# Redesigning a minibinder against a Neokomagataea response regulator

The target is a response regulator from Neokomagataea.

Target sequence: MTHSRTALVVEDDFIIRLCLTEFLEGEGFSVAEASGLEEVEAILDGGTTFDVLITDYYLTNSTGPEVVSAARKKQPSLPVIYISGNDVAPDGTSPLARHLTKPYALEDVLSAIDALTISSSR

Starting minibinder: QSEAERYVEQLRIFLKDLVRVAKKTKDKKRRKRIRRRFRKAMKELMSSFKDNEEMQRKLMEIKEEIEREFENI

Structure prediction before any mutation:
Amino acid sequence: MTHSRTALVVEDDFIIRLCLTEFLEGEGFSVAEASGLEEVEAILDGGTTFDVLITDYYLTNSTGPEVVSAARKKQPSLPVIYISGNDVAPDGTSPLARHLTKPYALEDVLSAIDALTISSSR
Amino acid sequence: QSEAERYVEQLRIFLKDLVRVAKKTKDKKRRKRIRRRFRKAMKELMSSFKDNEEMQRKLMEIKEEIEREFENI
């Protein structure tokens, strides 16, 4: 029996985080929210695991790669979606990562999640 | 164009989608919660731009537009 999918949303913008969370919950996800690395580490120390991590590339006091590094110590194969402006080059062709460029639509997030889970399940 | 304009466009796209989420739910309590969270988040966002008159105007326009859409659900 499969459980509902779980997502960790890391975004320091109040509106963006609200919209991501409400959209994903409406699609059946359980969502944990964090605004930066410190909150992510607290969540991970609590033992929670996730099916996908969605993170802004730049955060107030940290970066998306730092968040991903911390999460992947616990879940080495955790699929990731990076969200960035045009100033960030995609970090290659990893089957465990996708990039979305601002501005993006919430449907683009769901499409990226689906692509990661299909790709990684092979 | 500018970073500010790109940010405002991102907010508009996302908030339009938030209204769609609220419209699709049949749970009246969830719809009210979404709208309450929206208002709180907008208040906090506008406070962070309190010294930027242009951004305050743009954010108020978005807030009013989205409030009208919530009223029409």
């Amino acid at each position: 029996m499969t459980h509902s999918r779980t997502a960790l949303v890391v975004e320091d913008d109040f509106i963006i985080r609200l919209c991501l969370t409400e959209f994903l919950e409406g699609e059946g996800f359980s969502v944990a929210e964090a605004s930066g690395l410190e909150e992510v580490e607290a969540i991970l120390d609590g033992g929670t695991t996730f099916d996908v991590l969605i993170t802004d590339y730049y955060l107030t006091n940290s970066t998306g790669p730092e968040v991903v590094s911390a999460a992947r110590k616990k879940q080495p194969s955790l699929p990731v979606i990076y969200i960035s402006g045009n100033d960030v080059a995609p970090d290659g062709t990893s089957p465990l990562a996708r990039h979305l460029t601002k501005p993006y639509a919430l449907e683009d997030v769901l499409s990226a999640i689906d692509a990661l889970t299909i790709s990684s399940s092979r | 164009q500018s970073e500010a304009e790109r940010y405002v466009e991102q907010l508009r796209i996302f908030l339009k989608d938030l209204v769609r989420v609220a419209k699709k739910t049949k749970d009246k309590k969830r719809r009210k919660r979404i709208r309450r969270r929206f208002r709180k988040a907008m208040k906090e966002l506008m406070s962070s731009f309190k010294d930027n008159e242009e951004m305050q105007r743009k954010l108020m326009e978005i807030k009013e537009e989205i409030e009208r859409e919530f009223e029409n659900i």

Every structure and outcome here is a computed prediction, and none has been checked by experiment.

## 1. R6→Q/F14→D

With R6→Q/F14→D in the binder's first helix, predicted binding deteriorates sharply relative to the starting design, which remains the current lead. Binder F14 fills a largely nonpolar patch formed by target I16, C19, L20, Y104, A105 and L106, whereas aspartate reaches only C19. Position 6 merely grazes the target either way, so a charge in this greasy patch is the likelier problem.

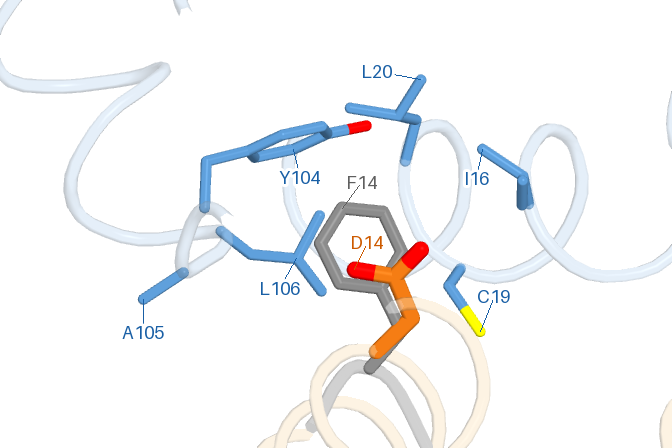
F14→D, with the old side chain in gray, the new one in orange, and target I16, C19, L20, Y104, A105 and L106 in blue. Dashes in these pictures mark polar contacts in a single prediction; the text follows the consensus of the predictions, so the two can differ.

## 2. Y7→E/E44→D/L45→I

The model says Y7→E/E44→D/L45→I greatly weakens the interface. On helix 1, binder Y7 hydrogen-bonds to target D13; glutamate loses that contact and may be repelled by the acid. The helix 2 changes look milder, since D44 still meets target F14 and I45 settles against target I15.

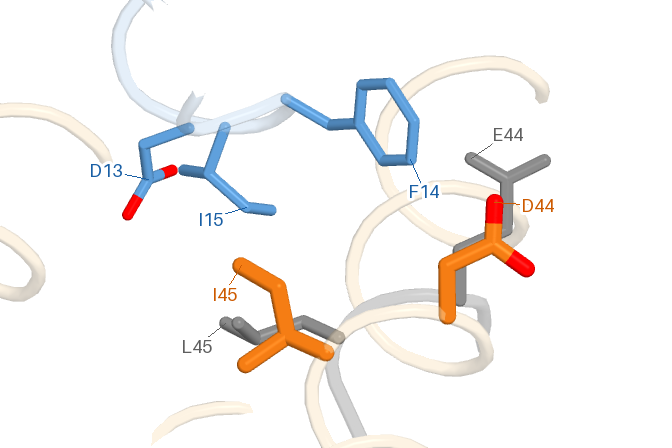
L45→I and E44→D beside target D13, F14 and I15.

## 3. Y7→D/R37→D

Modeled here is Y7→D/R37→D, which appears to impair binding severely. Binder position 7 again lets go of target D13. On helix 2, R37 forms salt bridges with target E22 and E33, and aspartate replaces them with a like charge near E22. Both changes bring acid to acidic parts of the target, which plausibly explains the loss.

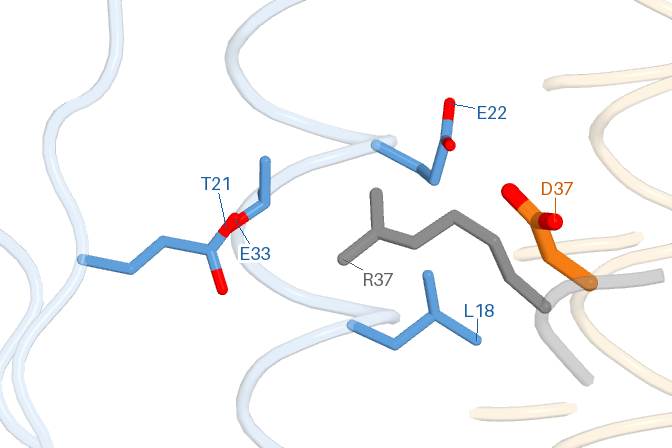
R37→D with target L18, T21, E22 and E33.

## 4. R6→I/Y7→H/R30→Y

For R6→I/Y7→H/R30→Y, predicted binding falls below that of the current lead. Binder H7 preserves the hydrogen bond to target D13, and I6 gains contact with target K102. On helix 2, Y30 hydrogen-bonds to target E22 but cannot reproduce arginine's salt bridge, which may be the main cost.

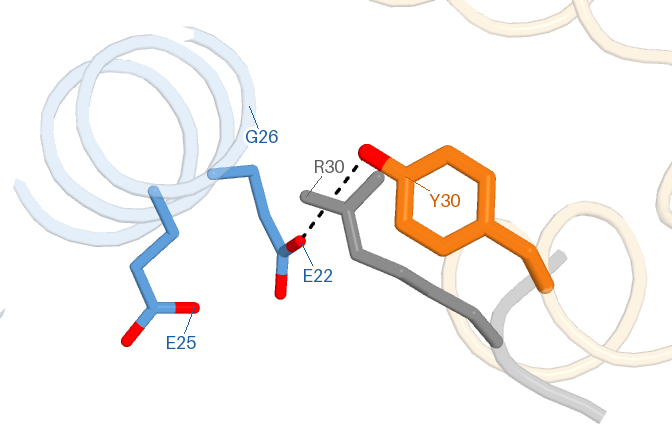
R30→Y near target E22, E25 and G26.

## 5. L18→F/V21→A/R33→A

According to the model, L18→F/V21→A/R33→A leaves a much weaker interface. Phenylalanine at binder position 18, in helix 1, finds no partners beyond leucine's: target L18, C19 and E22. Binder A21 is too short to reach target F23, A33 gives up a light touch on E22, and binder R30 loses its hydrogen bond to the E22 backbone. These uncompensated losses probably add up.

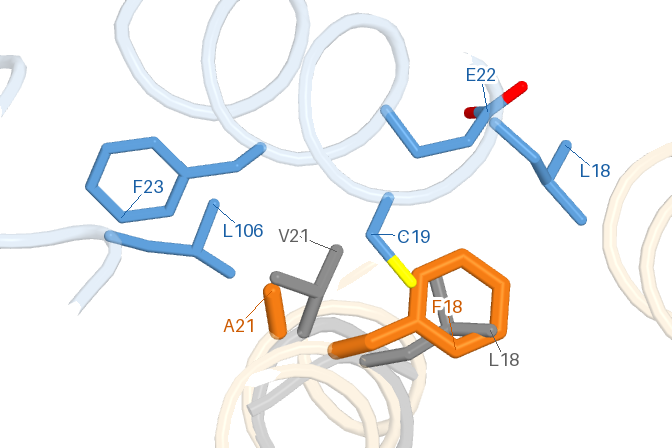
L18→F and V21→A against target L18, C19, E22, F23 and L106.

## 6. Q10→W/L11→F/A41→M

This variant carries Q10→W/L11→F/A41→M, and modeled binding suffers heavily. The larger side chains do find new partners: W10 reaches target I16 and K102, while F11 and M41 converge on target C19 from separate helices. However, binder F14, L15 and L18 lose touch with target L20, I15 and L18, respectively. The added bulk seems to disturb the neighboring fit.

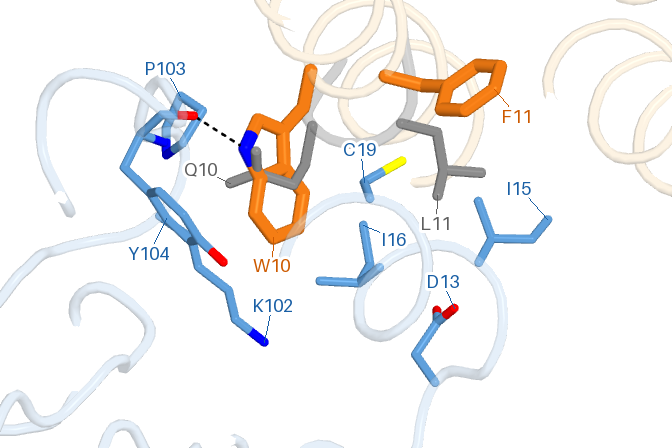
Q10→W and L11→F among target I15, I16, C19, K102, P103 and Y104.

## 7. L11→F/D17→I/A41→F

With L11→F/D17→I/A41→F, predicted binding drops far below the current lead. In the lead, binder L11 and A41 lie against the target's F14–I16 stretch, and D17 touches target L106. The variant cannot be placed reliably, so its contacts offer no explanation, though crowding by the new rings is possible.

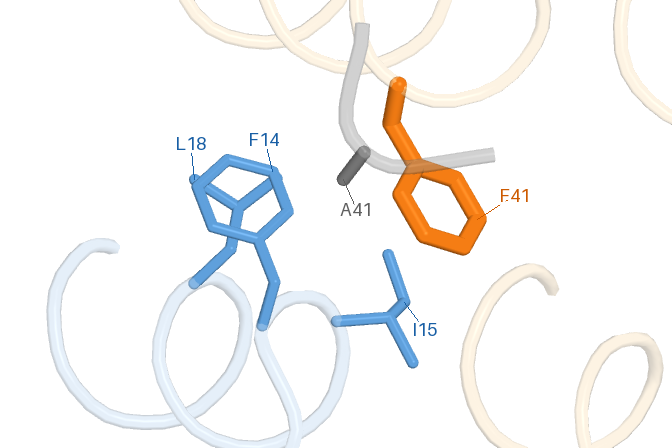
A41→F with target F14, I15 and L18.

## 8. I13→W/R37→F

The model says I13→W/R37→F weakens the interface. Binder W13, on helix 1, adds target Y104 to its contact with A105. Binder F37 rests on target L18 and C19 but forfeits the salt bridges to E22 and E33, and binder L11 leaves target I15 and I16. The extra aromatic contact apparently does not repay those losses.

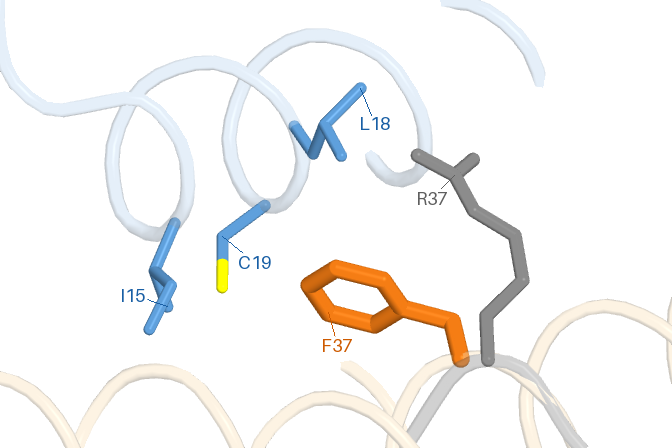
R37→F near target I15, L18 and C19, with the old binder laid onto the new pose.

## 9. R6→S/F14→Y

The case modeled is R6→S/F14→Y, and binding appears about the same, so the current lead stays. Binder S6 makes no lasting contact. Y14 keeps target I16, C19 and Y104 but loses L20, A105 and L106, and binder Q10 loses its hydrogen bond to the target Y104 backbone. This suggests that some of the original contacts are dispensable.

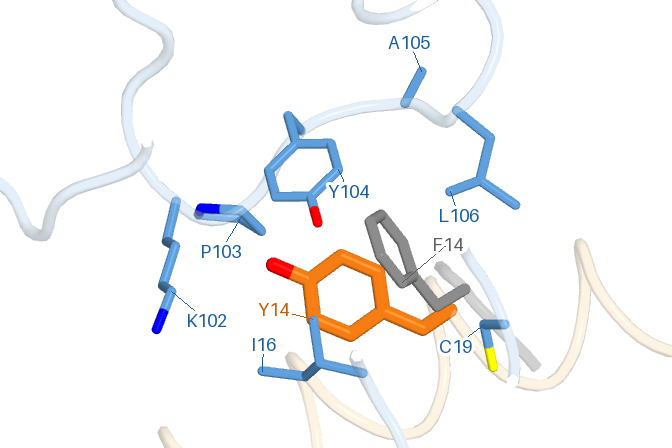
F14→Y beside target I16, C19 and the K102–L106 stretch.

## 10. I34→Y/E44→D

For I34→Y/E44→D, both in helix 2, computed binding deteriorates. Tyrosine leans on target E22 as isoleucine does, while the shorter D44 slips off target F14. Binder L15 and L18 also lose target I15 and L18, despite gains elsewhere along helix 1. Because D44 keeps its contact in variant 2, a shift in overall fit may be responsible.

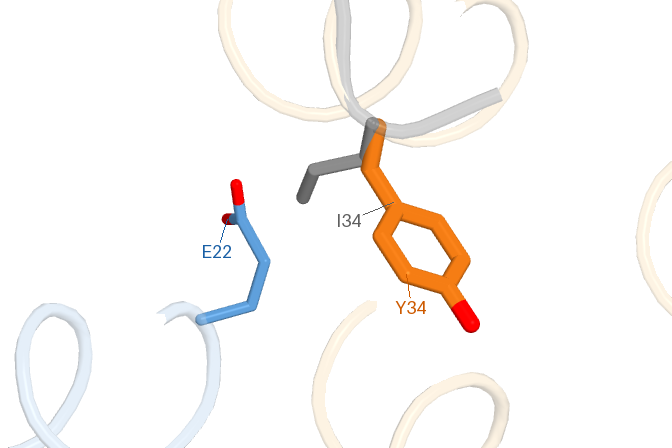
I34→Y next to target E22.

## 11. Q10→L/E44→Q

The model says Q10→L/E44→Q strengthens the interface, and this variant becomes the current lead. Binder L10 stays against target P103 but gives up glutamine's hydrogen bond to the Y104 backbone. Q44 keeps the contact with target F14 without carrying a charge.

No new contact explains the gain. Leucine may suit the nonpolar proline ring better, and removing an acid may help against an acidic target, but the two effects cannot be separated.

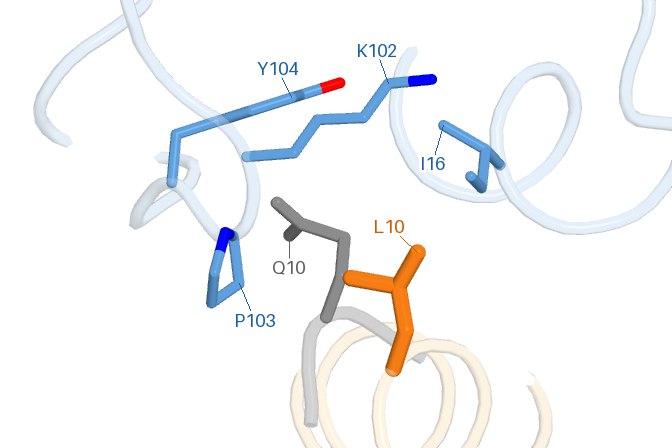
Q10→L with target I16, K102, P103 and Y104.

## 12. L15→F/I34→L/A41→E

Modeled on the new lead, L15→F/I34→L/A41→E appears to damage binding badly. In the lead, binder L15, I34 and A41 touch target I15, E22 and F14, respectively. The variant has no dependable placement, so crowding at position 15 or an unwelcome charge at 41 can only be guesses.

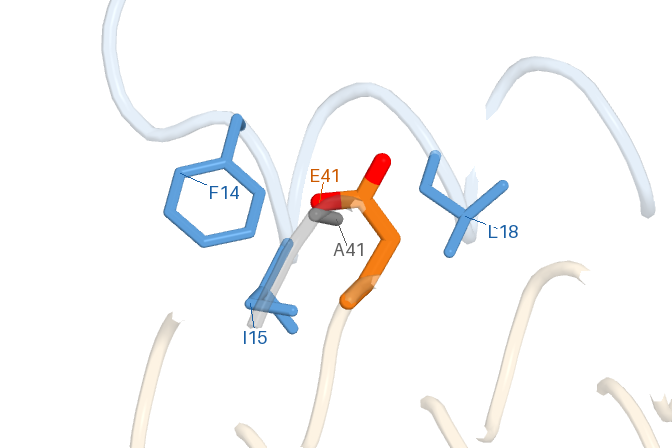
A41→E with target F14, I15 and L18.

## 13. I13→M/F14→W/Q44→V

With I13→M/F14→W/Q44→V, predicted binding declines relative to the current lead. Binder W14 retains target I16, C19 and Y104 and adds L106, while V44 still meets target F14. M13 has no stable partner, and binder M42 loses target I15. The larger ring may alter how the helices sit, but the contacts single out no cause.

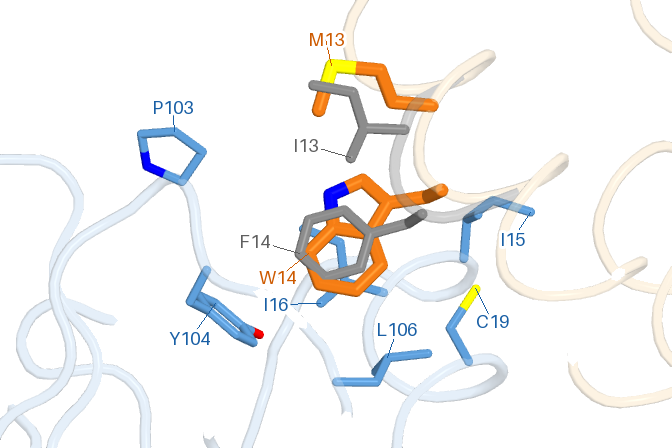
F14→W and I13→M among target I15, I16, C19, P103, Y104 and L106.

## 14. F14→L/I34→P/R37→E

In the model, F14→L/I34→P/R37→E weakens the interface drastically. Binder L14 still covers target I16, C19 and Y104, so suspicion falls on helix 2. There P34, a residue that tends to break helices, only brushes target L18 and E22. Reversing the charge at binder position 37 also removes the salt bridges to target E22 and E33.

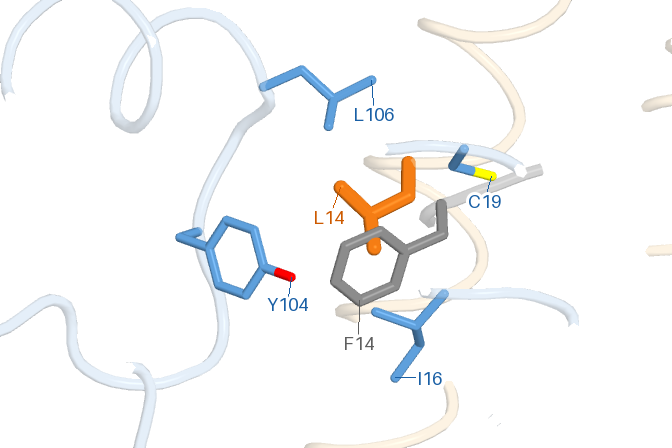
F14→L against target I16, C19, Y104 and L106.

## 15. F14→I/L15→W/F38→Y

Here the change is F14→I/L15→W/F38→Y, and modeled binding is far poorer. Binder I14 no longer reaches target Y104. Bulky W15 stays on target I15 while binder M42 loses it, perhaps through crowding. Position 38, on helix 2, only skims target L18 with either ring.

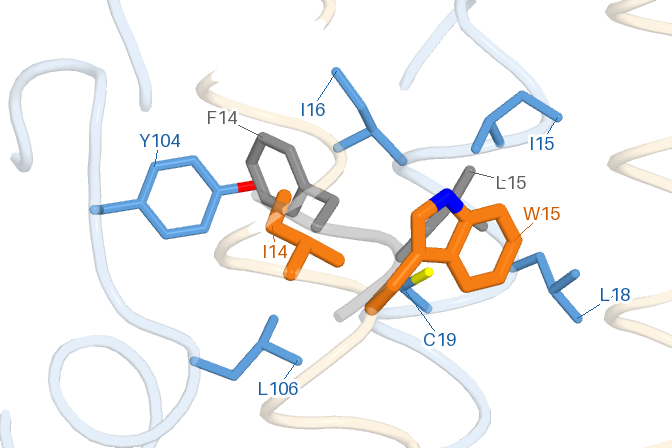
F14→I and L15→W with target I15, I16, L18, C19, Y104 and L106.

## 16. D17→L/I34→E

For D17→L/I34→E, predicted binding deteriorates steeply. In the current lead, binder D17 lies against target L106 and I34 against target E22. No trustworthy complex emerges for the variant, so repulsion between the new glutamate and E22 is only an inference from the lead's geometry.

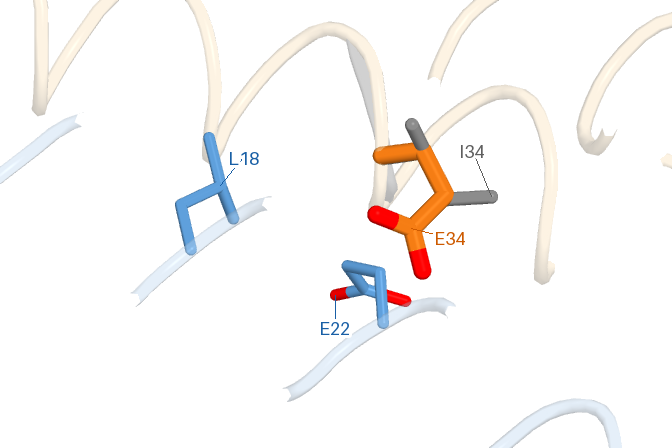
I34→E near target L18 and E22, with the variant laid onto the earlier design's pose.

## 17. Q1→P/F14→S/D17→Q

The model says Q1→P/F14→S/D17→Q strengthens the interface, making this the current lead. Where binder D17 simply touches target L106, Q17 hydrogen-bonds to the backbone of Y104 and L106 and rests against A105 and L106. Glutamine's longer, neutral side chain can both donate and accept hydrogen bonds, which suits exposed backbone.

Binder S14 keeps only target C19, but binder L10 now reaches target I16 and K102. Position 1, at the chain's tip, stays out of the interface. The new contacts plausibly make up for the lost ring, and serine avoids the charge introduced in variant 1, although none of these changes is tested alone.

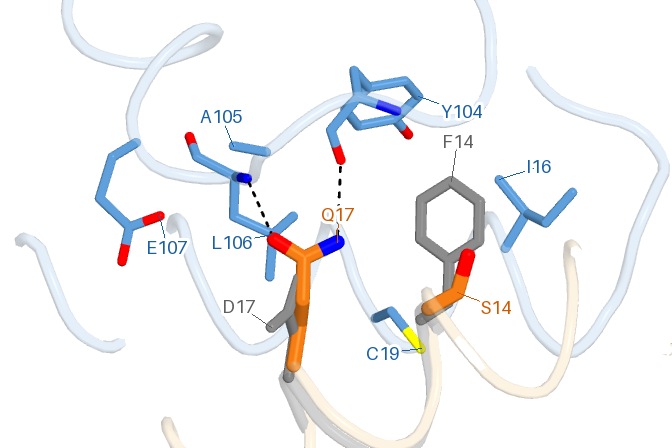
D17→Q and F14→S beside target I16, C19 and the Y104–E107 stretch.

## 18. S2→T/F38→Y

Modeled next is S2→T/F38→Y, which appears to impair binding. Binder position 2, in the opening loop, has no steady partner either way, and Y38 only grazes target I15 and L18. The contacts do not explain the decline; the added hydroxyl might disturb the binder's own packing.

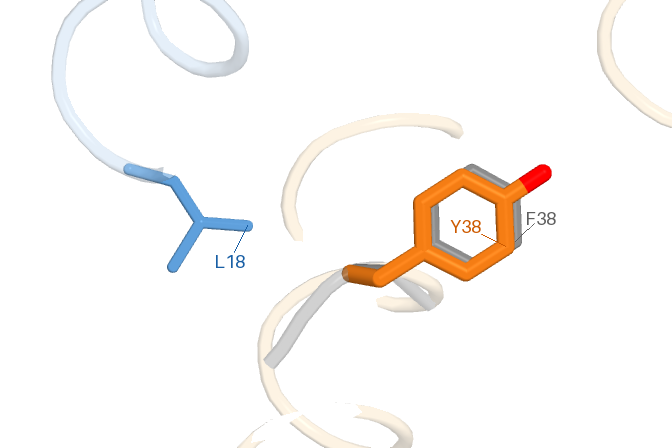
F38→Y near target L18.

## 19. Y7→D/L11→A

With Y7→D/L11→A, predicted binding is weaker than the current lead's. Aspartate again loses the hydrogen bond to target D13, and alanine hardly reaches target I15. Binder L10 and M42 also lose target I16 and I15, respectively, suggesting that this end of the interface loosens.

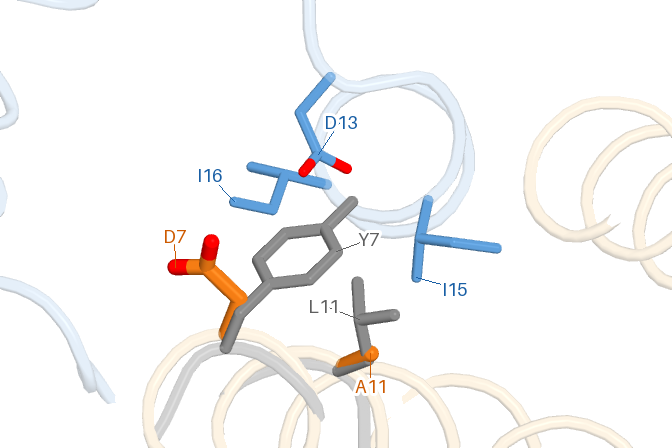
L11→A and Y7→D with target D13, I15 and I16.

## The final design

The best design is variant 17, which carries Q1→P/Q10→L/F14→S/D17→Q/E44→Q and is predicted to bind far better than the starting design.

Final sequence: PSEAERYVELLRISLKQLVRVAKKTKDKKRRKRIRRRFRKAMKQLMSSFKDNEEMQRKLMEIKEEIEREFENI

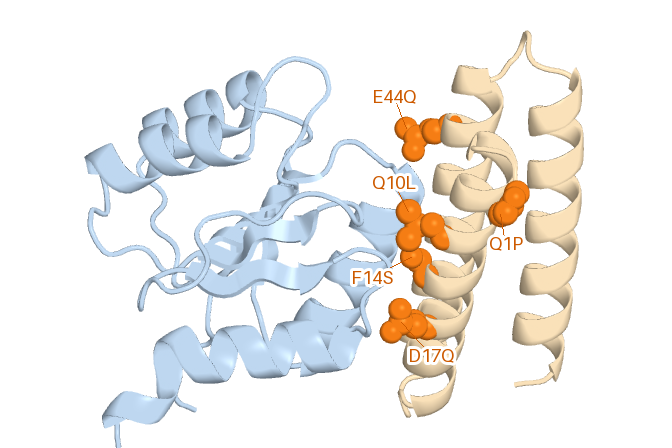
The whole final complex, with the target in pale blue, the binder in pale orange and side chains that differ from the start as orange spheres.

## What this target wants

The predictions favor a nonpolar center built from modest side chains. Binder L11, L15 and M42 gather around target I15, binder L18 and V21 cover target L18, C19 and F23, and binder A41 and a neutral Q44 meet target F14.

Along the target's K102–L106 stretch, they favor leucine at binder position 10 and a backbone-bonding glutamine at 17. In that company, position 14 can be as small as serine. The target's acids call for complementary partners: a hydrogen-bonding ring such as binder Y7 for target D13, and binder arginines 30, 33 and 37 for the cluster of target E22, E25 and E33. Binder R20 likewise pairs with target E107.

Every variant combines changes, so the warnings are inferences. The predictions disfavor acids at binder positions 7, 14, 34, 37 and 41, extra bulk at 11, 15 and 41, proline at 34, tyrosine at 38, and removal of the arginines that face the target's acidic cluster.